Designing a nanobody against a PemK/MazF family toxin

The target was a bacterial type II toxin-antitoxin system PemK/MazF family toxin: MYNEIFWAYVNFTNRSDGKRRPVLVIRQTETNYVVYRITTKYDNKSDWIKNKYLKISDWKQAGLQRLYWIDTIRPYNLPIVSTSLNYIGRLSDHDLHELMLIITKQS

The starting binder was this nanobody, numbered sequentially rather than by an antibody scheme: QLQLVESGGGLVQAGGSLRLSCTASGSAFAMGWFRQGPGKEREFVASIIVSNGRTYYVDSVKGRFTISRDNAKNTLYLQMNSLKSEDTAVYYCAAFRVLNGDLSVHWGKGTRVTVSS

Co-folded model of the target and the binder:
């Protein structure tokens, strides 16, 4: 769970036609998946934002079809009862280690 | 509750060596060393992945420090050679764990290293 990547349907705000996007599930509570968002949108971000993004260097091993970044700025709660998750794969040990280093700096 | 007990710190002359130890009371998927110098933020020094032994180092210690682990003793080591005054810091052992699906970092109390000129 902590290093696993899924396709998730995420309905934020009042939009009902959201696309599935990859997420990293970092925790599961009784009622929520706690996730970081995964995105391809990196190059146009500020330096402060880029410092909070983790490049998934081993994206093929993780089951992704291209290079993605993990947005660690804030986690999101996704209600288990209304969230559909489809397994993609797992972070490599290298990418998980780099994630933990970023998390250590934020605490 | 995971406990981490560091030892091996002390006073050493520049160019000298020290070996730090950290004994863990439980399992982790990775362990590492961090350090905090006077008036500075805690910084990463070195880490090791338990399952495959892969290591990582901050650039300033590459070639001088070696991290290793004795799996049977559940003990993490940091061999510090060619010590410099800028290596003066409190060195903290860290363990990266997953408990009940939660990612967490556990810290030791630290061991002081002082490098004199």
């Amino acid at each position: 769970m902590y290093n696993e990547i899924f396709w998730a349907y995420v309905n934020f705000t009042n939009r009902s036609d959201g696309k599935r996007r990859p997420v990293l599930v970092i925790r599961q509570t009784e009622t929520n998946y706690v996730v970081y968002r995964i995105t391809t949108k990196y190059d146009n971000k500020s330096d402060w934002i880029k410092n909070k993004y983790l490049k998934i260097s081993d994206w093929k091993q993780a089951g992704l079809q291209r290079l993605y970044w993990i947005d660690t700025i804030r986690p999101y709660n996704l209600p288990i009862v209304s969230t559909s998750l489809n397994y993609i794969g797992r972070l490599s040990d290298h990418d998980l280690h780099e994630l933990m280093l970023i998390i250590t700096k934020q605490s | 509750q995971l406990q981490l007990v560091e030892s091996g710190g002390g006073l050493v002359q520049a160019g000298g060596s020290l070996r730090l130890s950290c004994t863990a009371s439980g399992s982790a998927f990775a362990m590492g060393w961090f350090r905090q110098g006077p008036g500075k933020e805690r910084e990463f020094v070195a880490s090791i992945i338990v399952s495959n032994g892969r290591t990582y180092y901050v650039d300033s210690v590459k070639g001088r420090f070696t991290i290793s682990r004795d799996n049977a003793k559940n003990t993490l080591y940091l061999q510090m050679n060619s010590l410099k005054s800028e290596d003066t810091a409190v060195y903290y052992c860290a363990a990266f764990r997953v408990l009940n699906g939660d990612l967490s970092v556990h810290w030791g109390k630290g061991t002081r290293v002082t490098v004199s000129s």

However plausible they look, the structures and binding effects described here were computed, not measured.

The first candidate carried Asn52→Ser in the binder's second binding loop, CDR2, where the asparagine only grazed target Asp93. Predicted binding was better than the starting design's, making this the running best. Ser52 hydrogen-bonded to Asp93, and contacts appeared elsewhere with target His94 and Thr104. A small, neutral hydroxyl probably fitted well beside the carboxylate.

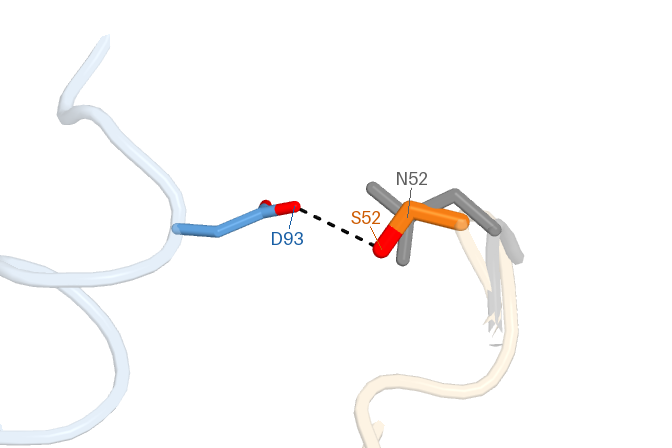
Asn52→Ser beside target Asp93, with the old side chain in gray, the new one in orange and the target in blue. The close-ups each come from a single predicted structure, whose polar contacts are dashed; the text follows the consensus of the predictions, so the two can differ.

Tyr56→Ser replaced a ring at the edge of CDR2 that lay against target Asp93, His94 and His97 and hydrogen-bonded to the backbone of the first two. With this swap, modelled binding declined. Serine found no lasting contact, and binder Ile49 lost Asp93. The short side chain probably could not reach this target helix, and Tyr56 stayed.

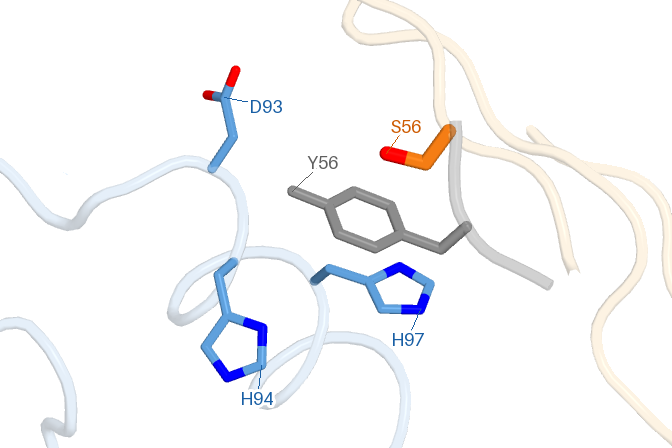
Tyr56→Ser with target Asp93, His94 and His97.

Ser52→Asn and Arg54→Lys changed two CDR2 residues that met target Asp93, through a hydrogen bond and packing respectively. Predicted affinity worsened, and neither swap was kept. Lys54 only brushed Asp93, and binder Phe29, Ile49 and Leu103 each lost a contact. Undoing the first swap probably contributed, although Asn52 did hydrogen-bond to Asp93 here, so that bond alone could not explain serine's advantage.

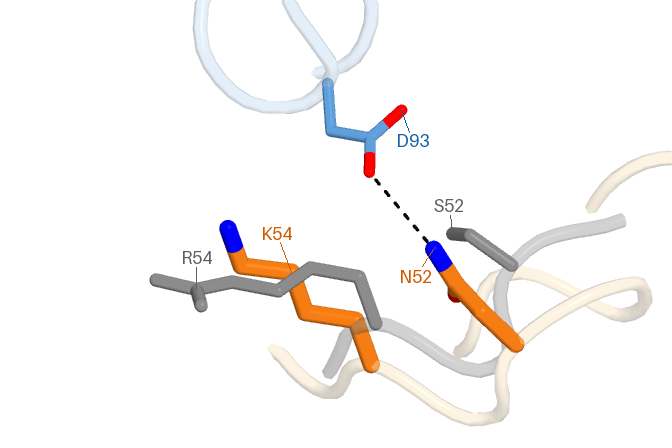
Ser52→Asn and Arg54→Lys around target Asp93.

Ser52→Asp put an acid in place of the hydroxyl bonded to target Asp93. The expected result was a large loss of binding, so Ser52 remained. The candidate could not be placed reliably on the target, leaving no contacts to read. Repulsion between neighbouring carboxylates was a reasonable inference.

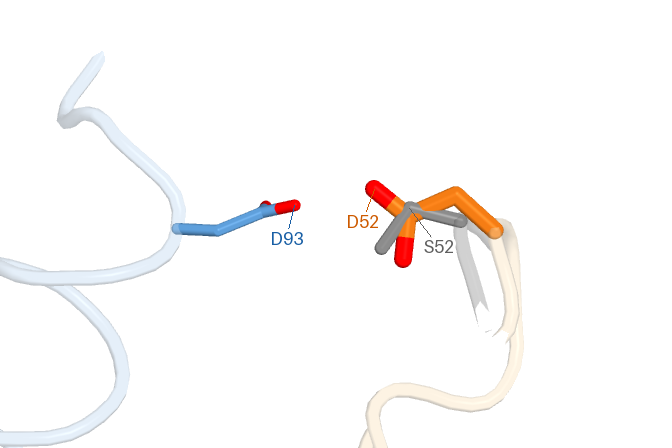
Ser52→Asp next to target Asp93.

Leu99→Ala trimmed a residue in the binder's third loop, CDR3, that had no persistent contact with the target. According to the model, the swap probably raised affinity, and it joined Ser52 in the running best. Alanine made no lasting contact either, so the contacts did not explain the gain.

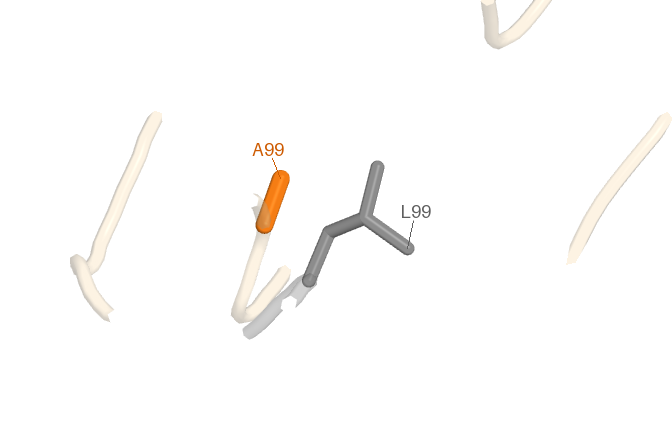
The binder's Leu99→Ala swap, with no target residue near enough to draw.

Ile49→Asn and Leu103→Val came together. In CDR2, Ile49 had rested on target Asp93, while Leu103 in CDR3 had lain against target Ile26, Leu99 and Ile103. Binding was expected to be weaker than the running best's, and both swaps were dropped. The binder shifted, bringing Asn49 to target Tyr2 and Val103 to target Pro75, and its Ser47 lost a hydrogen bond to target His97. Reduced hydrophobic bulk may have unseated it, though neither swap could be singled out.

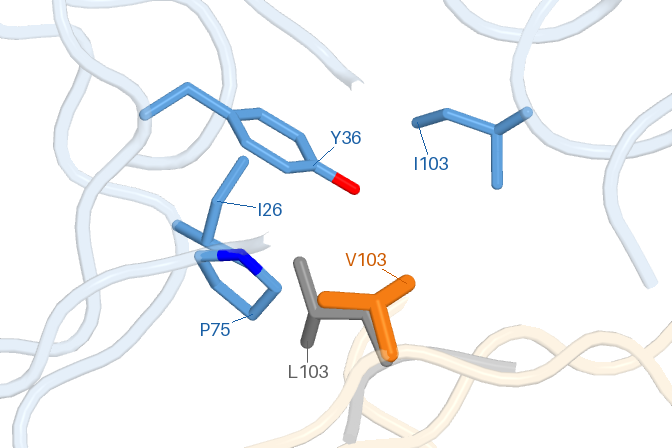
Leu103→Val among target Ile26, Tyr36, Pro75 and Ile103.

Phe96→Ile and Ser104→Leu both fell in CDR3, where Phe96 had covered target Met100 and Thr104 and Ser104 had skimmed target Ile103. Against the running best, the pair was predicted to bind worse and was set aside. Ile96 kept only Met100, and Leu104 found no stable partner. Despite some gains elsewhere, binder Tyr56 lost its hold on target Asp93. Isoleucine may have covered the helix less well than a ring, but its effect was not isolated.

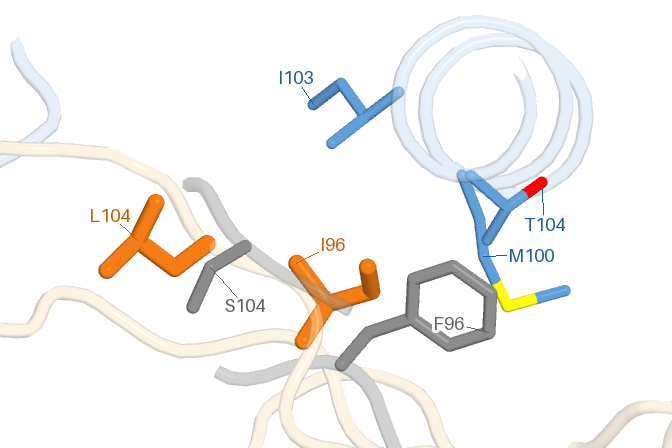
Phe96→Ile and Ser104→Leu with target Met100, Ile103 and Thr104.

Phe96→Arg and Gly101→Leu replaced that same ring and a CDR3 glycine lying just within reach of target Ile26, Arg27 and Val34. When they were introduced, computed binding fell steeply, and the running best stood. No trustworthy bound arrangement emerged. A charge against the target's methionine, crowding where the glycine had been, or both could have been responsible.

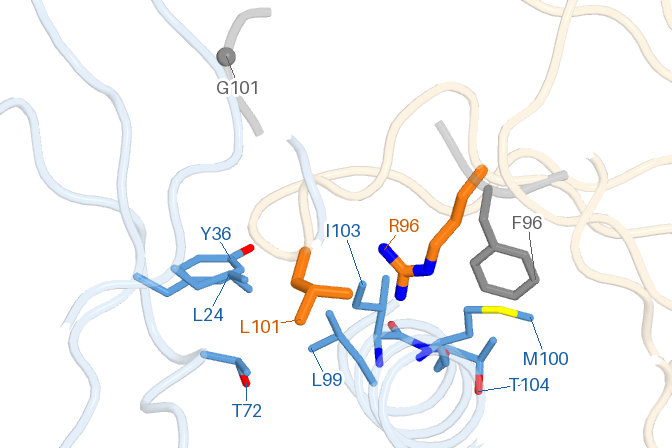
Phe96→Arg and Gly101→Leu amid target residues including Leu24, Tyr36, Met100 and Thr104.

Phe29→Ser and Tyr56→Ala exchanged two aromatics for small residues. Phe29, in the first binding loop, had touched target Tyr2, Leu96 and Met100, while Tyr56 had covered target Asp93, His94 and His97. Predicted affinity worsened greatly, so both rings stayed. The model could not settle on a complex, plausibly because too much packing surface had gone, though each ring's share was unknown.

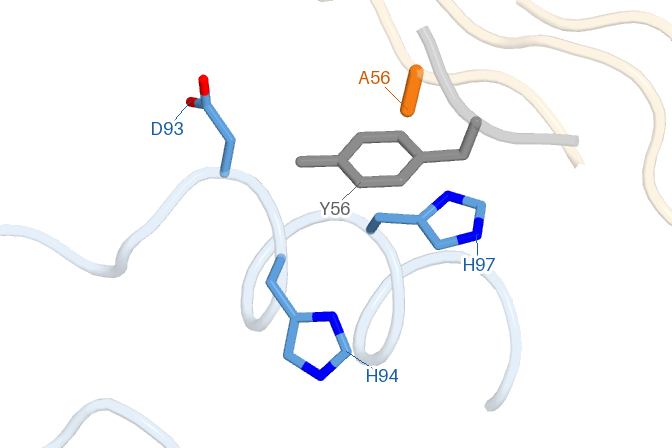
Tyr56→Ala facing target Asp93, His94 and His97.

Ser47→Met changed a residue just before CDR2 that hydrogen-bonded to target His97. Taking on this swap was predicted to cost binding, and Ser47 was retained. Methionine lay against target His97 and Met100, but the hydrogen bond disappeared, as did binder Ala30's contact with Met100. Extra bulk apparently did not make up for a well-placed polar group.

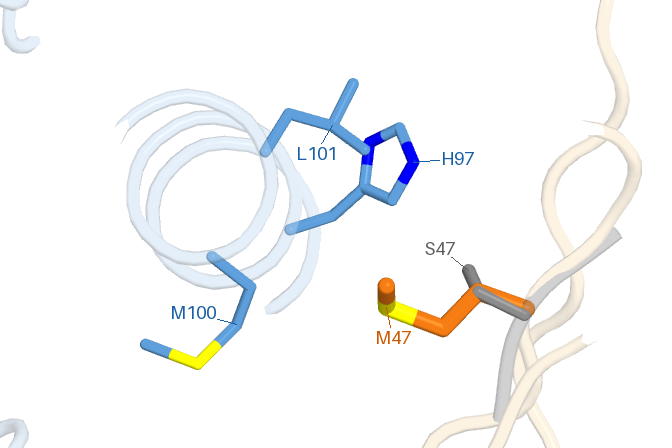
Ser47→Met near target His97, Met100 and Leu101.

Leu103→Ile moved the branch point of the binder side chain nestled against target Ile26, Leu99 and Ile103. The model suggested essentially unchanged affinity, and the running best kept leucine. The new isoleucine still touched target Ile26 and Ile103, though not Leu99. This greasy patch seemed to tolerate a different shape of the same size.

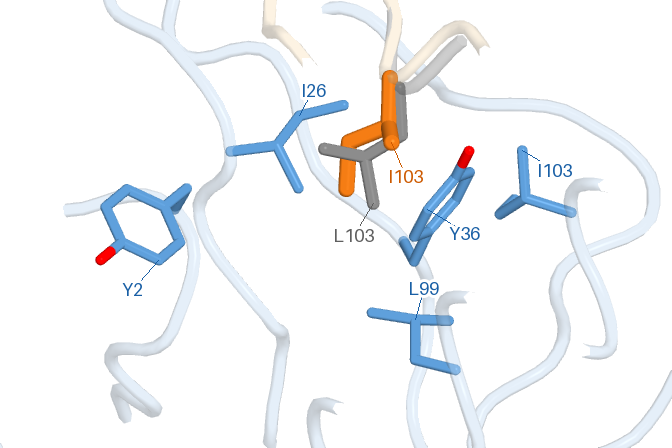
Leu103→Ile among target Tyr2, Ile26, Tyr36, Leu99 and Ile103.

Ile49→Val removed one carbon from the CDR2 residue resting on target Asp93. This candidate was expected to bind far more weakly than the running best and was discarded. Val49 touched target His97 instead, binder Arg54 and Tyr56 stopped packing against Asp93, and binder Leu103 lost target Ile26. Isoleucine's full length may have helped seat its neighbours.

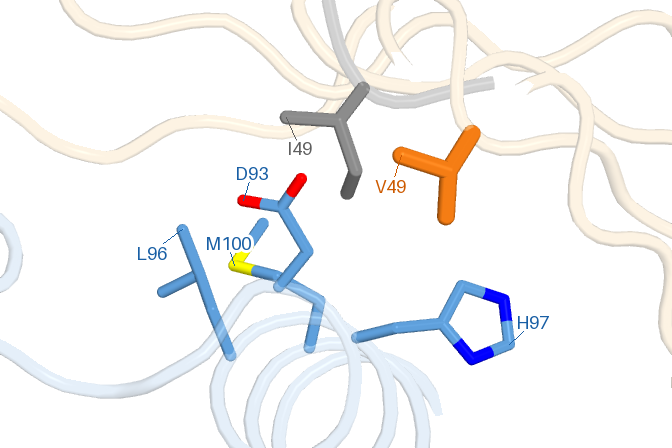
Ile49→Val with target Asp93, Leu96, His97 and Met100.

Tyr56→Lys put a flexible, positive side chain where the ring had met target Asp93, His94 and His97. Predicted binding was far worse than the running best's, so tyrosine stayed. No dependable placement was found. Although lysine might seem a natural partner for Asp93, this site probably needed a broad ring, which serine and alanine had also lacked.

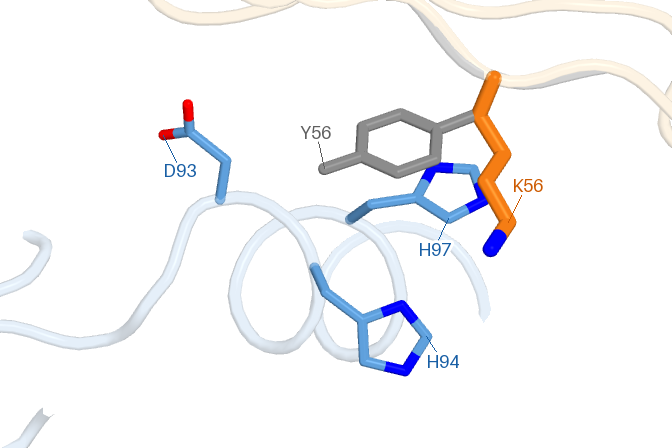
Tyr56→Lys beside target Asp93, His94 and His97.

Val98→Leu was combined with Leu103→Ile in CDR3. Val98 had leaned on target Arg27, and Leu103 on target Ile26, Leu99 and Ile103. With both introduced, modelled binding declined, and neither was adopted. Leu98 only grazed target Tyr2 and Ile26, while binder Ile103 held just Ile26. Since Leu103→Ile alone had been neutral, the larger residue at 98 was the likelier cause, by itself or in combination.

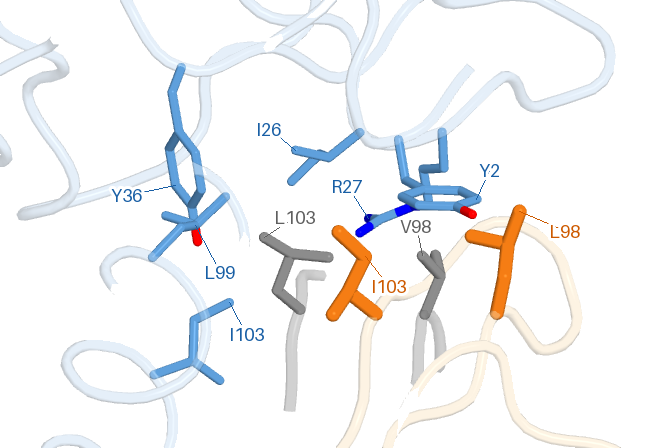
Val98→Leu and Leu103→Ile with target residues including Tyr2, Ile26, Arg27 and Ile103.

Ser52→Pro placed a rigid ring in CDR2, where serine had hydrogen-bonded to target Asp93. Computed affinity worsened, and serine was kept. Proline made only a glancing contact with target Tyr2. Binder Arg54 gained a salt bridge to Asp93, but Ile49 and Leu103 each lost a contact. The missing hydroxyl or a constrained backbone may have outweighed the new charge pair.

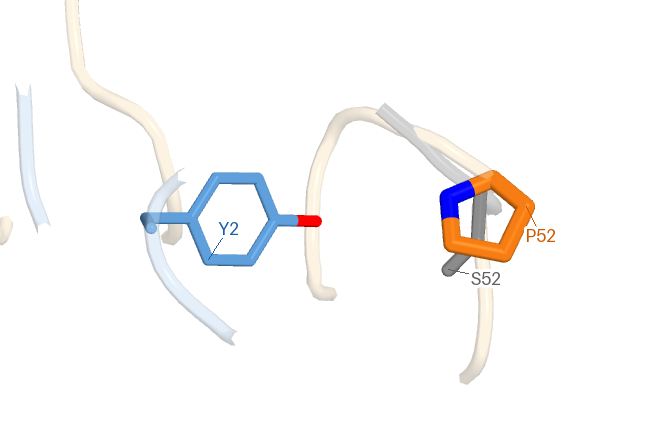
Ser52→Pro near target Tyr2.

Val50→Ile enlarged a CDR2 residue that had no regular partner on the target. The swap was predicted to leave binding about the same and was not carried forward. Isoleucine found no partner either, which suggested that this side chain lay outside the interface.

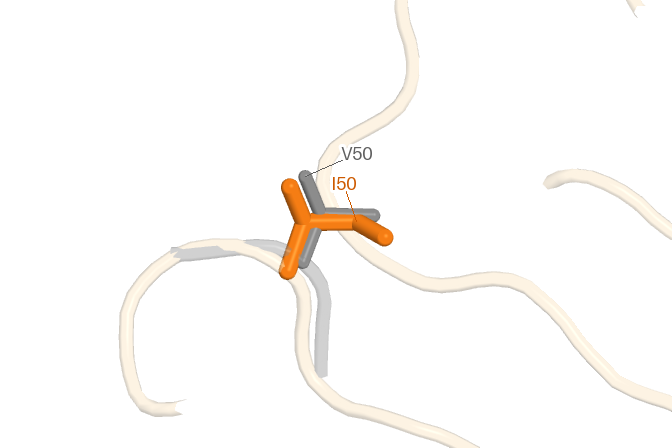
Val50→Ile, with no target residue close enough to show.

Phe96→Leu and Leu103→Pro altered the CDR3 residues that covered target Met100 and Thr104, and target Ile26, Leu99 and Ile103, respectively. By the model's estimate the pair probably lowered affinity, leaving the running best unchanged. Binder Leu96 kept only Met100, and Pro103 met target Ile26 and Tyr36. Both smaller residues had given up contact with the helix, so either could have contributed.

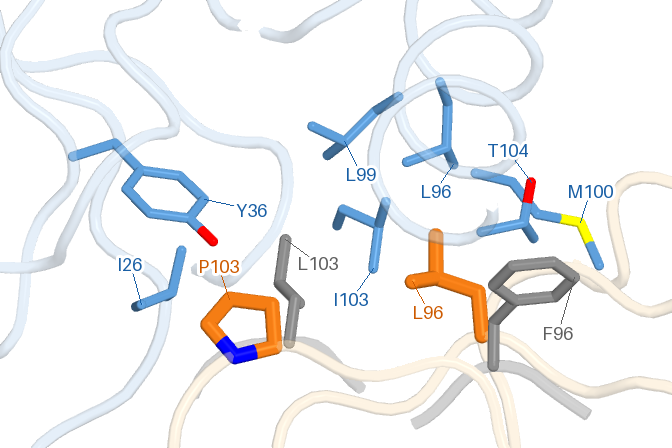
Phe96→Leu and Leu103→Pro with target residues including Ile26, Tyr36, Met100 and Thr104.

Asp102→Leu and Val105→Thr also lay in CDR3. Asp102 had hydrogen-bonded to target Tyr36 and touched target Pro75, while Val105 had rested on target Thr104. Binding was expected to be far stronger than the running best's, and both swaps were adopted. Leu102 stayed against Pro75, and Thr105 added a hydrogen bond to Thr104 while preserving the packing. Binder Phe96 gained target Leu99 and Ile103, and binder Ile49 gained target His97, though some other contacts lapsed. Leucine plausibly suited the nonpolar proline, and threonine offered valine's shape with a hydroxyl, but the credit could not be divided.

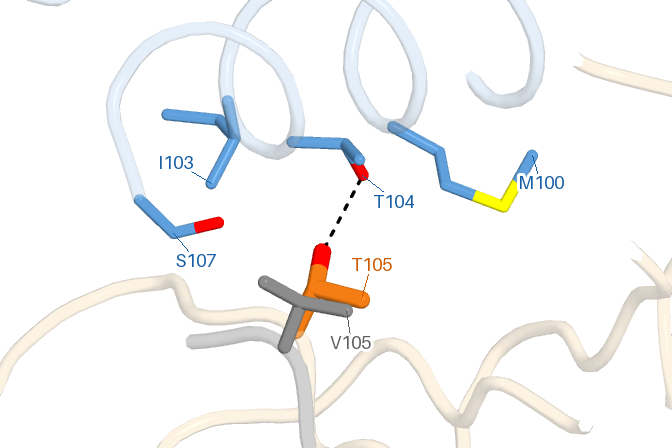
Val105→Thr with target Met100, Ile103, Thr104 and Ser107.

Ile49→Val was then tried in this new background, where the isoleucine touched target Asp93, Leu96 and His97. Compared with the running best, predicted binding was far worse, and Ile49 stayed. Valine held no lasting contact, and binder Phe96 lost target Leu99 and Ile103. Once again, a single carbon seemed to influence packing well beyond its own site.

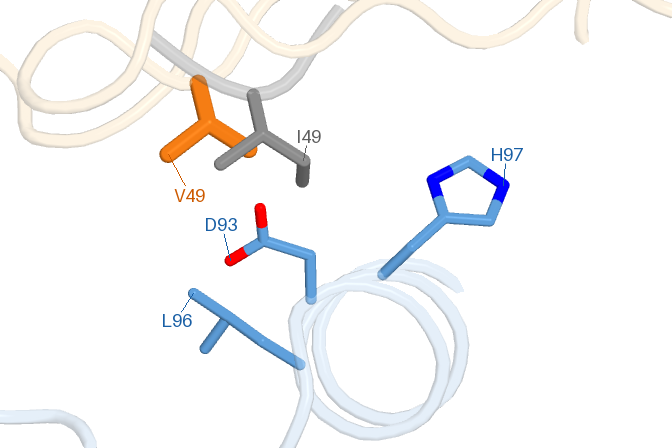
Ile49→Val beside target Asp93, Leu96 and His97.

The best design overall, predicted to bind far better than the start, carried Asn52→Ser, Leu99→Ala, Asp102→Leu and Val105→Thr: QLQLVESGGGLVQAGGSLRLSCTASGSAFAMGWFRQGPGKEREFVASIIVSSGRTYYVDSVKGRFTISRDNAKNTLYLQMNSLKSEDTAVYYCAAFRVANGLLSTHWGKGTRVTVSS

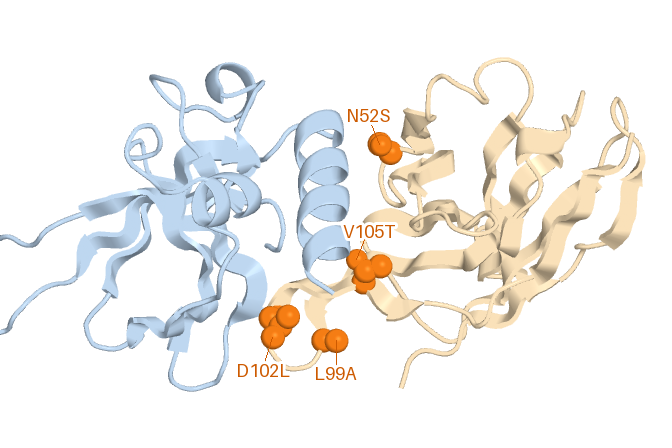
The whole final complex, with the target in pale blue, the binder in pale orange and side chains that differ from the start as orange spheres.

The predictions favored a binder that followed the target's helix from Asp93 to Thr104. At the Asp93 end, they preferred small hydroxyls at binder positions 47 and 52, bonded to target His97 and Asp93 respectively, together with isoleucine at 49 and tyrosine at 56. The binder's framework aromatics Phe34, Phe44 and Trp107 covered target His97, Leu101 and Thr104 between them, but were never varied.

In CDR3, they favored leucine or isoleucine at 103 against the target's hydrophobic patch around Ile26 and Ile103, and alanine over leucine at 99 for no evident reason. Paired swaps gave less direct support for phenylalanine at 96, valine at 98, and leucine at 102 combined with threonine at 105, the last two facing target Pro75 and Thor104. The changes to avoid, on these predictions, were shortening binder Ile49, removing the ring at 56, putting aspartate or proline at 52, and trading the hydrogen bond at 47 for bulk.